The target was the copper chaperone PCu(A)C from Rhodocyclales.

Target sequence (residues cited without a prefix): MRRFTLATAAFFVAAAVYAADAKVGNLSIDDVWAKSGQVGPVPSAAFMEIKNKGTADKLISAHCDCAKSTELHNVKMIDGAMKMYKVDAMDIPADGELKLKSGSYHIMLIGLTRPLVSGETIPLKLKFEKAGEVTVDAKIKDKAAYMGH

Starting antibody Fv (heavy chain H: and light chain L:, each numbered sequentially): VH: DVQLQESGPSLVKPSQTLSLTCSVTGDSVSSGVWSWIRKFPGNRLEYMGYVNSLGETFYNPSLKSRISITRDTSKNQYYLDLNSVTTEDTATYYCANLSDGYWGQGTLVTVSA VL: DIVLTQSPATLSVTPGNSVSLSCRASQSIFSLLHWYQQKSHESPRLLIKFASTLESGIPSRFSGSGSGTDFTLSINSVETEDFGMYFCQQDAENLLTFGGGTKLEIK

Predicted starting complex, target first:
């Protein structure tokens, strides 16, 4: 069980009255959201901010029953070209932070198995190298409101 | 391992309905997204549409009045029906699950008098 | 519709040389672009997903780059088995589209 998904406001819509806050070990996970999407060929993505008050850690995998698979990705300028690429892990510096956002680190949700409807939430299971596993609620938002700046 | 295999006639006359079956093994058509794609003689690929795990469909607007994609979960198959074909529908037809990267072998359908 | 324009239509190359194939999208598709190889009488084979992620089992001489509207597939030191058709495909919308293809042939 987890912690800190207070969306239980529960029974009330609750499931996600606001972006889920969660804590696991020395990590705080905030502003968790996912792009709305249909059950179709178009992948979706999830984003968040992770703050670390402990020693360095890594996000090493993510899982959502909402998709057949997930991948951890980054985007960087390499040799003069923007390149989106899969990573095996995302570093979380000691006493620092990791931000997943458009144009940077993000979690791809591939092969959606259910609709991701704006205003609802979906659980994301995150695995950290040191802190272990935690499930967070991602608020679903429309693409245009939260894609790239 | 997941395998997809198309079956159906290789020759169809103009104005008839082209009907193809995709048989799926190693995965269930009741989950995921199941597509039809065709390749014309000039190597142009065209996405035709899908049926999803909810039984919902999406069709290429250029085909919308002529196309139907359905499934039979008890047989683990899904189907393409393309009505009122012309010689311009001559193509190799593929079934595919693109999210998982699976394609059938393709089946050539010639539309000729 | 999102139109993908591939160039050149045909590339003639001597094995051992390197080539680059272009795919341009009519609007931003971010990195939701995939590259396929199709040899005669075969199904399309996924090479690169999400613009630059090499699919498992694909030789490292293949690479991809780009984001937004301009994408490139590169083949370093072309081998005889690489000749065939190459297609880009986007999945930024439900109406998936493919590029017109680039034929890679022996010079």
């Amino acid at each position: 069980m987890r912690r800190f998904t207070l969306a239980t406001a529960a029974f009330f819509v609750a499931a996600a009255v606001y972006a889920a806050d969660a804590k696991v070990g020395n990590l705080s996970i905030d502003d968790v959201w996912a792009k709305s999407g249909q059950v179709g060929p178009v992948p979706s993505a999830a984003f968040m901010e992770i703050k670390n008050k402990g020693t360095a850690d890594k996000l090493i995998s993510a899982h959502c029953d909402c998709a057949k698979s997930t991948e951890l990705h980054n985007v960087k300028m390499i040799d003069g070209a923007m390149k989106m690429y899969k990573v095996d892990a995302m570093d979380i510096p000691a006493d620092g932070e990791l931000k997943l956002k458009s144009g940077s680190y993000h979690i791809m949700l591939i092969g959606l198995t259910r609709p991701l409807v704006s205003g609802e939430t979906i659980p994301l299971k995150l695995k950290f190298e040191k802190a272990g596993e935690v499930t967070v609620d991602a608020k679903i938002k429309d693409k245009a409101a939260y894609m790239g700046h | 391992d997941v395998q997809l295999q198309e079956s159906g006639p290789s020759l169809v006359k103009p104005s008839q309905t082209l009907s193809l079956t995709c048989s799926v093994t190693g995965d269930s058509v009741s989950s995921g997204v199941w597509s039809w794609i065709r390749k014309f003689p000039g190597n142009r690929l065209e996405y035709m549409g899908y049926v999803n795990s909810l039984g919902e469909t999406f069709y290429n607007p250029s085909l919308k009045s002529r196309i139907s994609i359905t499934r039979d979960t008890s047989k683990n198959q899904y189907y393409l029906d393309l009505n009122s074909v012309t010689t311009e529908d001559t193509a190799t037809y593929y079934c595919a699950n693109l999210s998982d990267g699976y394609w059938g072998q393709g089946t050539l359908v010639t539309v000729s008098a | 519709d999102i139109v993908l324009t591939q160039s050149p239509a045909t590339l003639s190359v001597t094995p051992g040389n390197s080539v680059s194939l272009s795919c341009r999208a009519s609007q931003s598709i971010f990195s939701l672009l995939h590259w396929y190889q199709q040899k005669s009488h075969e199904s399309p084979r996924l090479l690169i997903k999400f613009a630059s992620t090499l699919e498992s089992g694909i030789p490292s001489r293949f690479s991809g780059s780009g984001s937004g509207t301009d994408f490139t597939l590169s083949i370093n030191s072309v081998e005889t088995e690489d000749f065939g058709m190459y297609f880009c495909q986007q999945d930024a919308e439900n109406l998936l589209t493919f590029g017109g293809g680039t034929k890679l042939e022996i010079k």

All structures and outcomes described here were computed, with effects judged at the predicted interface rather than measured.

The first step, L:E93D in CDR-L3, appeared to compromise predicted binding. The glutamate had only grazed V42 of the target, yet the aspartate variant could not be placed with confidence. The edit kept the charge and removed a single methylene, and so faint a contact did not explain the loss. The starting design remained the parent.

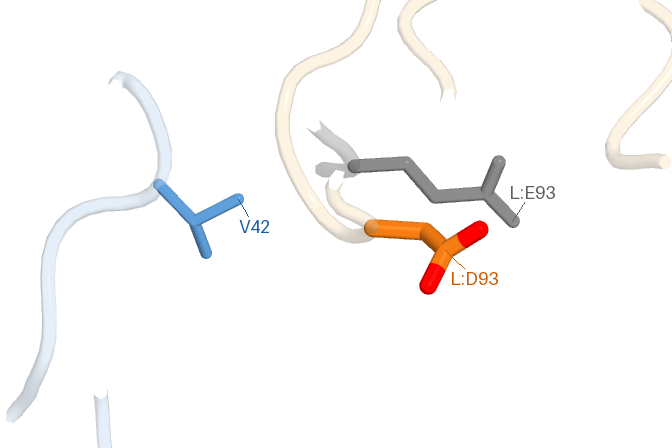
The L:E93D edit is shown near target V42, with the old side chain in gray, the new one in orange and the target in blue. Only one of the repeated predictions is pictured each time, with dashes for its possible hydrogen bonds; the description keeps to bonds found in a majority of the models.

For L:S52R in CDR-L2, predicted affinity fell sharply. The serine had rested against K83 and hydrogen-bonded to the backbone of M84, whereas the arginine variant gave no reliable pose. A small hydroxyl side chain suits a close approach to a strand, and a long cation probably lacked room and was repelled by K83. The edit was discarded.

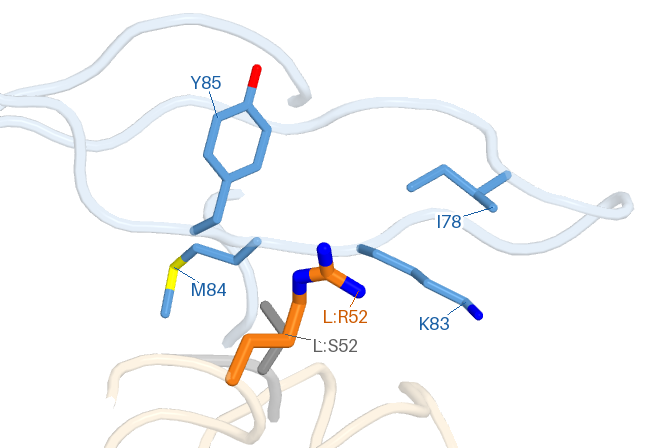
L:S52R is shown with target I78, K83, M84 and Y85.

With L:L96K in place in CDR-L3, modelled binding was far weaker than for the parent. The leucine had packed against P41 in a target loop, and with lysine the binding mode became uncertain. The likely cost was burying a charge against the nonpolar proline ring. Leucine was retained.

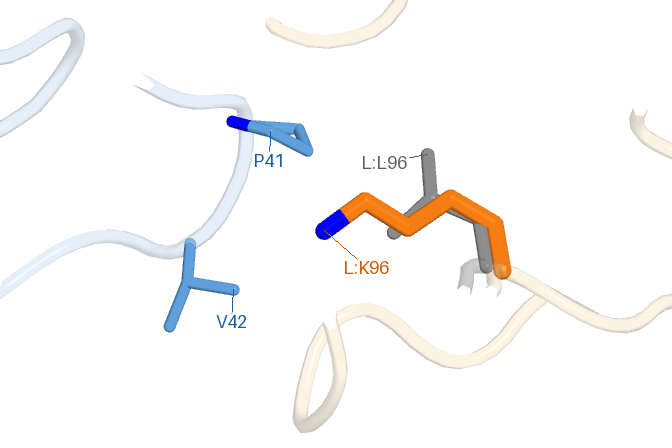
The L:L96K variant is laid onto the parent's pose, beside target P41 and V42.

In the predictions, L:A92M in CDR-L3 appeared to be neutral. The alanine had scarcely reached V42, while the longer methionine lay against the target's C-terminal H149. Elsewhere, framework residue L:S67 lost its contact with M82. The changes may have cancelled, or packing on a presumably mobile terminus may have been worth little. The parent was unchanged.

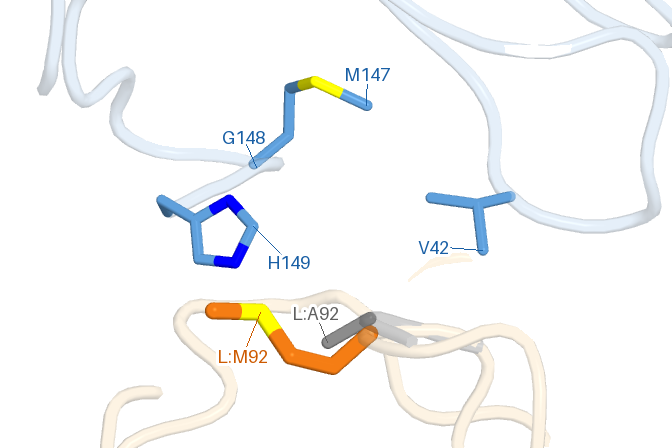
L:A92M is shown with target V42, M147, G148 and H149.

For L:L96I, computed affinity stayed essentially flat. Isoleucine packed against P41 as leucine had. Taken with the lysine result, this suggested that the position needed nonpolar bulk but was tolerant of where the side chain branched. The edit was not carried forward.

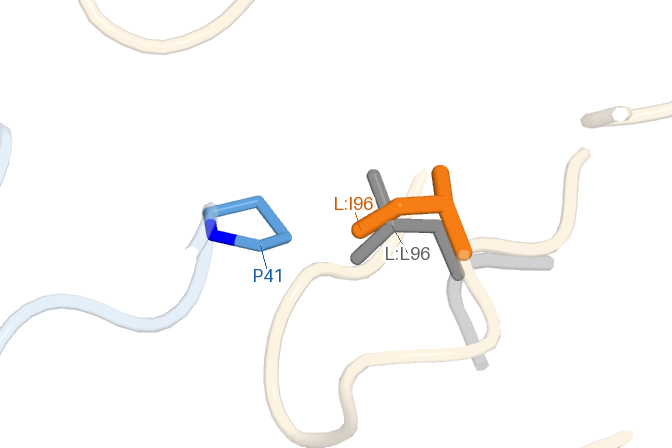
L:L96I is shown beside target P41.

With L:S31F in CDR-L1, binding was predicted to be stronger than for the parent. The serine had packed only against M84, but the phenylalanine spread across V75, M82, K83 and M84. Valine, methionine and the aliphatic stem of lysine offer a largely hydrophobic surface, and covering these strand residues with a ring plausibly outweighed the accompanying loss of the contact between L:S67 and M82. This variant became the parent.

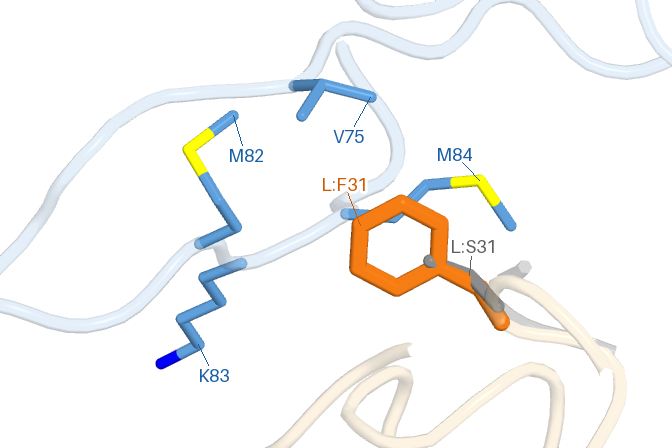
L:S31F is shown with target V75, M82, K83 and M84.

According to the modelling, H:Y50R in CDR-H2 severely compromised binding. In the parent, the tyrosine lay against G40 and P41 and hydrogen-bonded to the backbone of V39. No dependable pose emerged with arginine. Glycine and proline let an aromatic ring lie close along a loop, a fit that a flexible, charged side chain probably could not reproduce. Tyrosine was kept.

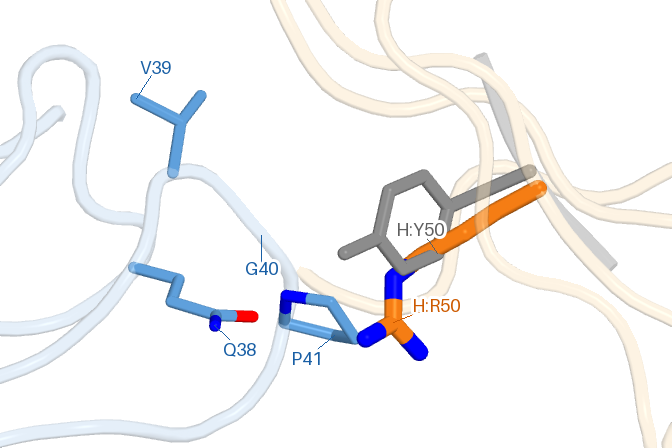
H:Y50R is shown with target Q38, V39, G40 and P41.

The next step, L:T53W in CDR-L2, lowered predicted affinity. The parent's threonine only skimmed M84, Y85 and K86, whereas tryptophan packed against E71, Y85 and K86, and both L:F30 and L:L32 gained contact with Y146. The added packing did not account for the decline. One possibility was that the indole crowded the charged E71 and K86, or shielded them from water. The edit was dropped.

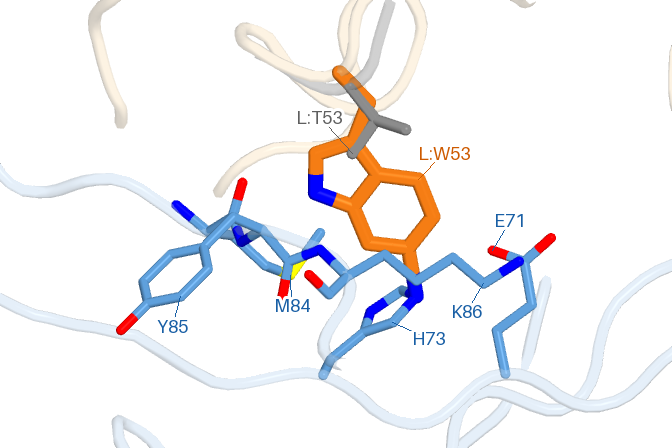
L:T53W is shown with target E71, H73, M84, Y85 and K86.

With L:F31D in place, expected binding was much weaker than for the parent. The ring that had covered V75, M82, K83 and M84 was gone, and the complex could no longer be modelled confidently. Phenylalanine thus fared better here than either serine or aspartate, consistent with a patch that rewarded hydrophobic cover, tolerated a small neutral group and penalized a buried carboxylate. L:F31 stayed.

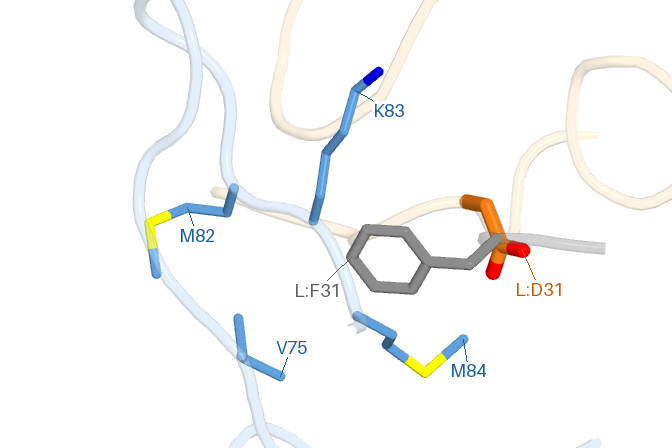
L:F31D is shown with target V75, M82, K83 and M84.

In the calculations, L:D91N in CDR-L3 appeared to boost binding. The aspartate had sat at the fringe of P41, V42 and P43, while the asparagine formed a hydrogen bond to the backbone of P41. The side chains are similar in size, but an amide can donate to a backbone carbonyl and a carboxylate cannot. That bond, perhaps helped by removing a charge near a nonpolar loop, was the likely source of the gain. The edit joined L:S31F in the parent.

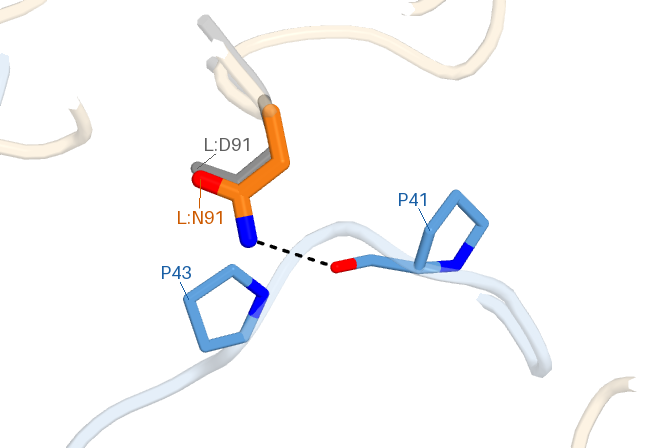
L:D91N is shown with target P41 and P43.

For H:D100R in CDR-H3, computed affinity dropped steeply. The aspartate had formed a salt bridge with K68, and the arginine variant had no trustworthy placement on the target. Reversing the charge presumably turned an attraction into a repulsion. The parent kept its aspartate.

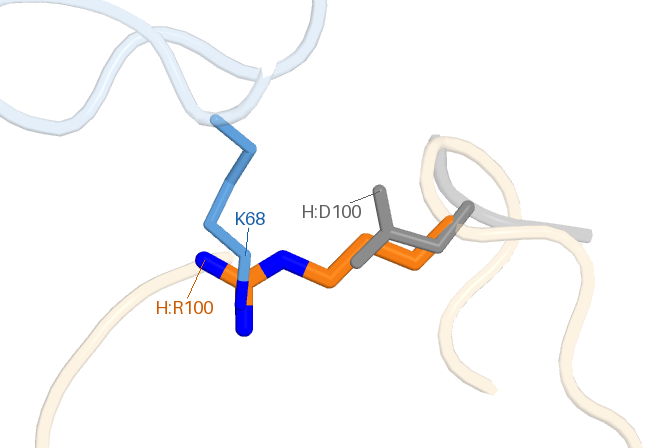
The H:D100R variant is laid onto the parent's pose, beside target K68.

With H:Y50V, predicted binding was far weaker than for the parent. The ring that had lain on G40 and P41 was removed, and the pose was left in doubt. Valine is hydrophobic but was probably too short to cover the loop. Since arginine had also fared badly, neither length nor hydrophobicity alone seemed to replace the flat aromatic face. The edit was rejected.

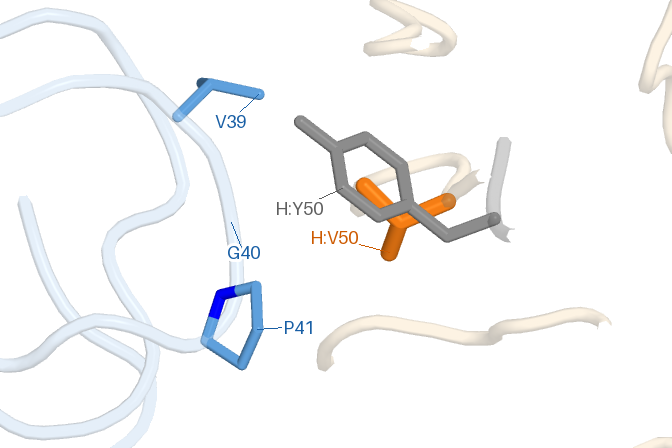
H:Y50V is shown with target V39, G40 and P41.

As modelled, H:S99I in CDR-H3 appeared to strengthen binding. The serine had made only glancing contact with P41, I110 and G111, whereas isoleucine packed against P41 and G111, plausibly filling space between the target's loops. Elsewhere, framework residue L:G66 gained a backbone-to-backbone hydrogen bond with M82, and L:F50 lost its packing on P43, so a small resettling of the Fv may have contributed. The edit was adopted into the parent.

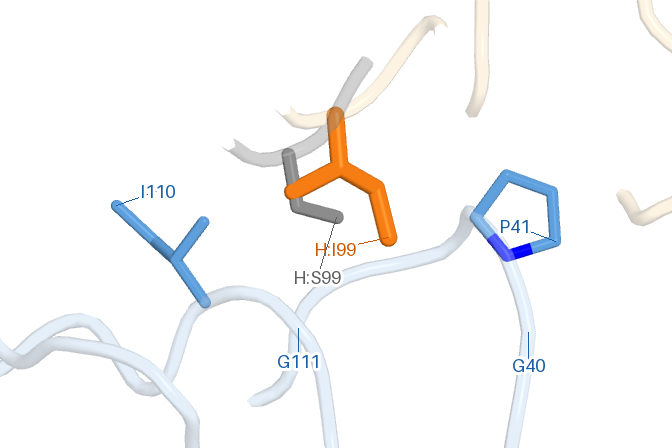
H:S99I is shown with target G40, P41, I110 and G111.

For L:F30Y in CDR-L1, predicted affinity was about level with the parent's. Phenylalanine had rested on M147, and tyrosine rested on H149 instead. Exchanging one contact near the target's C-terminus for another seemed to matter little, and the edit was not retained.

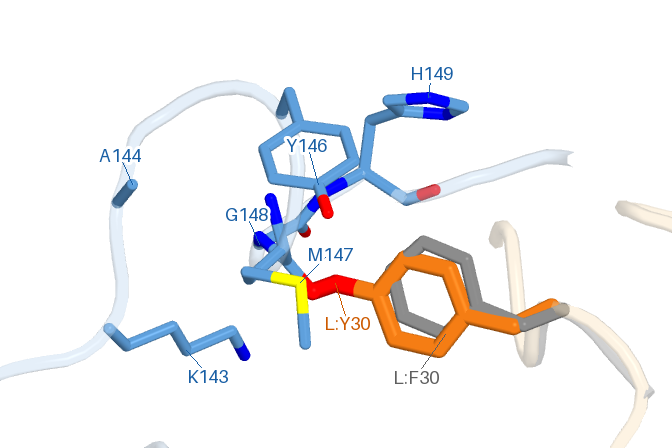
L:F30Y is shown with target residues including Y146, M147 and H149.

The best design overall carried L:S31F, L:D91N and H:S99I. Its interface was modelled with confidence, and it was predicted to bind far better than the starting Fv.

Final sequence: VH: DVQLQESGPSLVKPSQTLSLTCSVTGDSVSSGVWSWIRKFPGNRLEYMGYVNSLGETFYNPSLKSRISITRDTSKNQYYLDLNSVTTEDTATYYCANLIDGYWGQGTLVTVSA VL: DIVLTQSPATLSVTPGNSVSLSCRASQSIFFLLHWYQQKSHESPRLLIKFASTLESGIPSRFSGSGSGTDFTLSINSVETEDFGMYFCQQNAENLLTFGGGTKLEIK

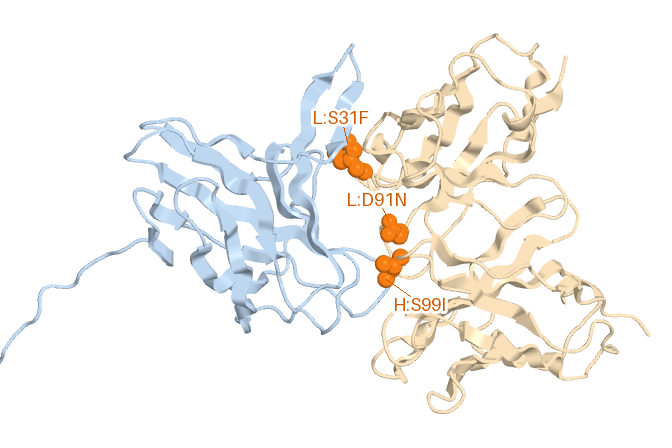
The whole final complex is shown with the target in pale blue, the binder in pale orange and the side chains that differ from the start as orange spheres.

Taken together, the predictions favored a binder that closely enclosed the target loop from Q38 to P43. Around P41, this meant an aromatic ring at H:50, a branched aliphatic side chain at H:99, leucine or isoleucine at L:96, and a neutral hydrogen-bond donor at L:91. In the final model, H:V33, H:L54 and L:L32 added packing along this loop, while H:N52 hydrogen-bonded to the V39 backbone and L:N94 to Q38, although none of these was varied.

On the target's strands, the predictions favored a hydrophobic ring at L:31 over V75, M82 and M84, a small hydrogen-bonding residue at L:52 beside the M84 backbone, and an acid at H:100 opposite K68. The unedited L:F50 covered H73, M84, M108 and I110, and L:K49 paired with E71. New contacts with the target's C-terminus brought no evident benefit. The changes to avoid, by these predictions, were placing charge against P41 or the methionine-rich patch, setting arginine opposite K68 or K83, removing the ring at H:50, shortening L:E93, and introducing a side chain as bulky as tryptophan at L:53.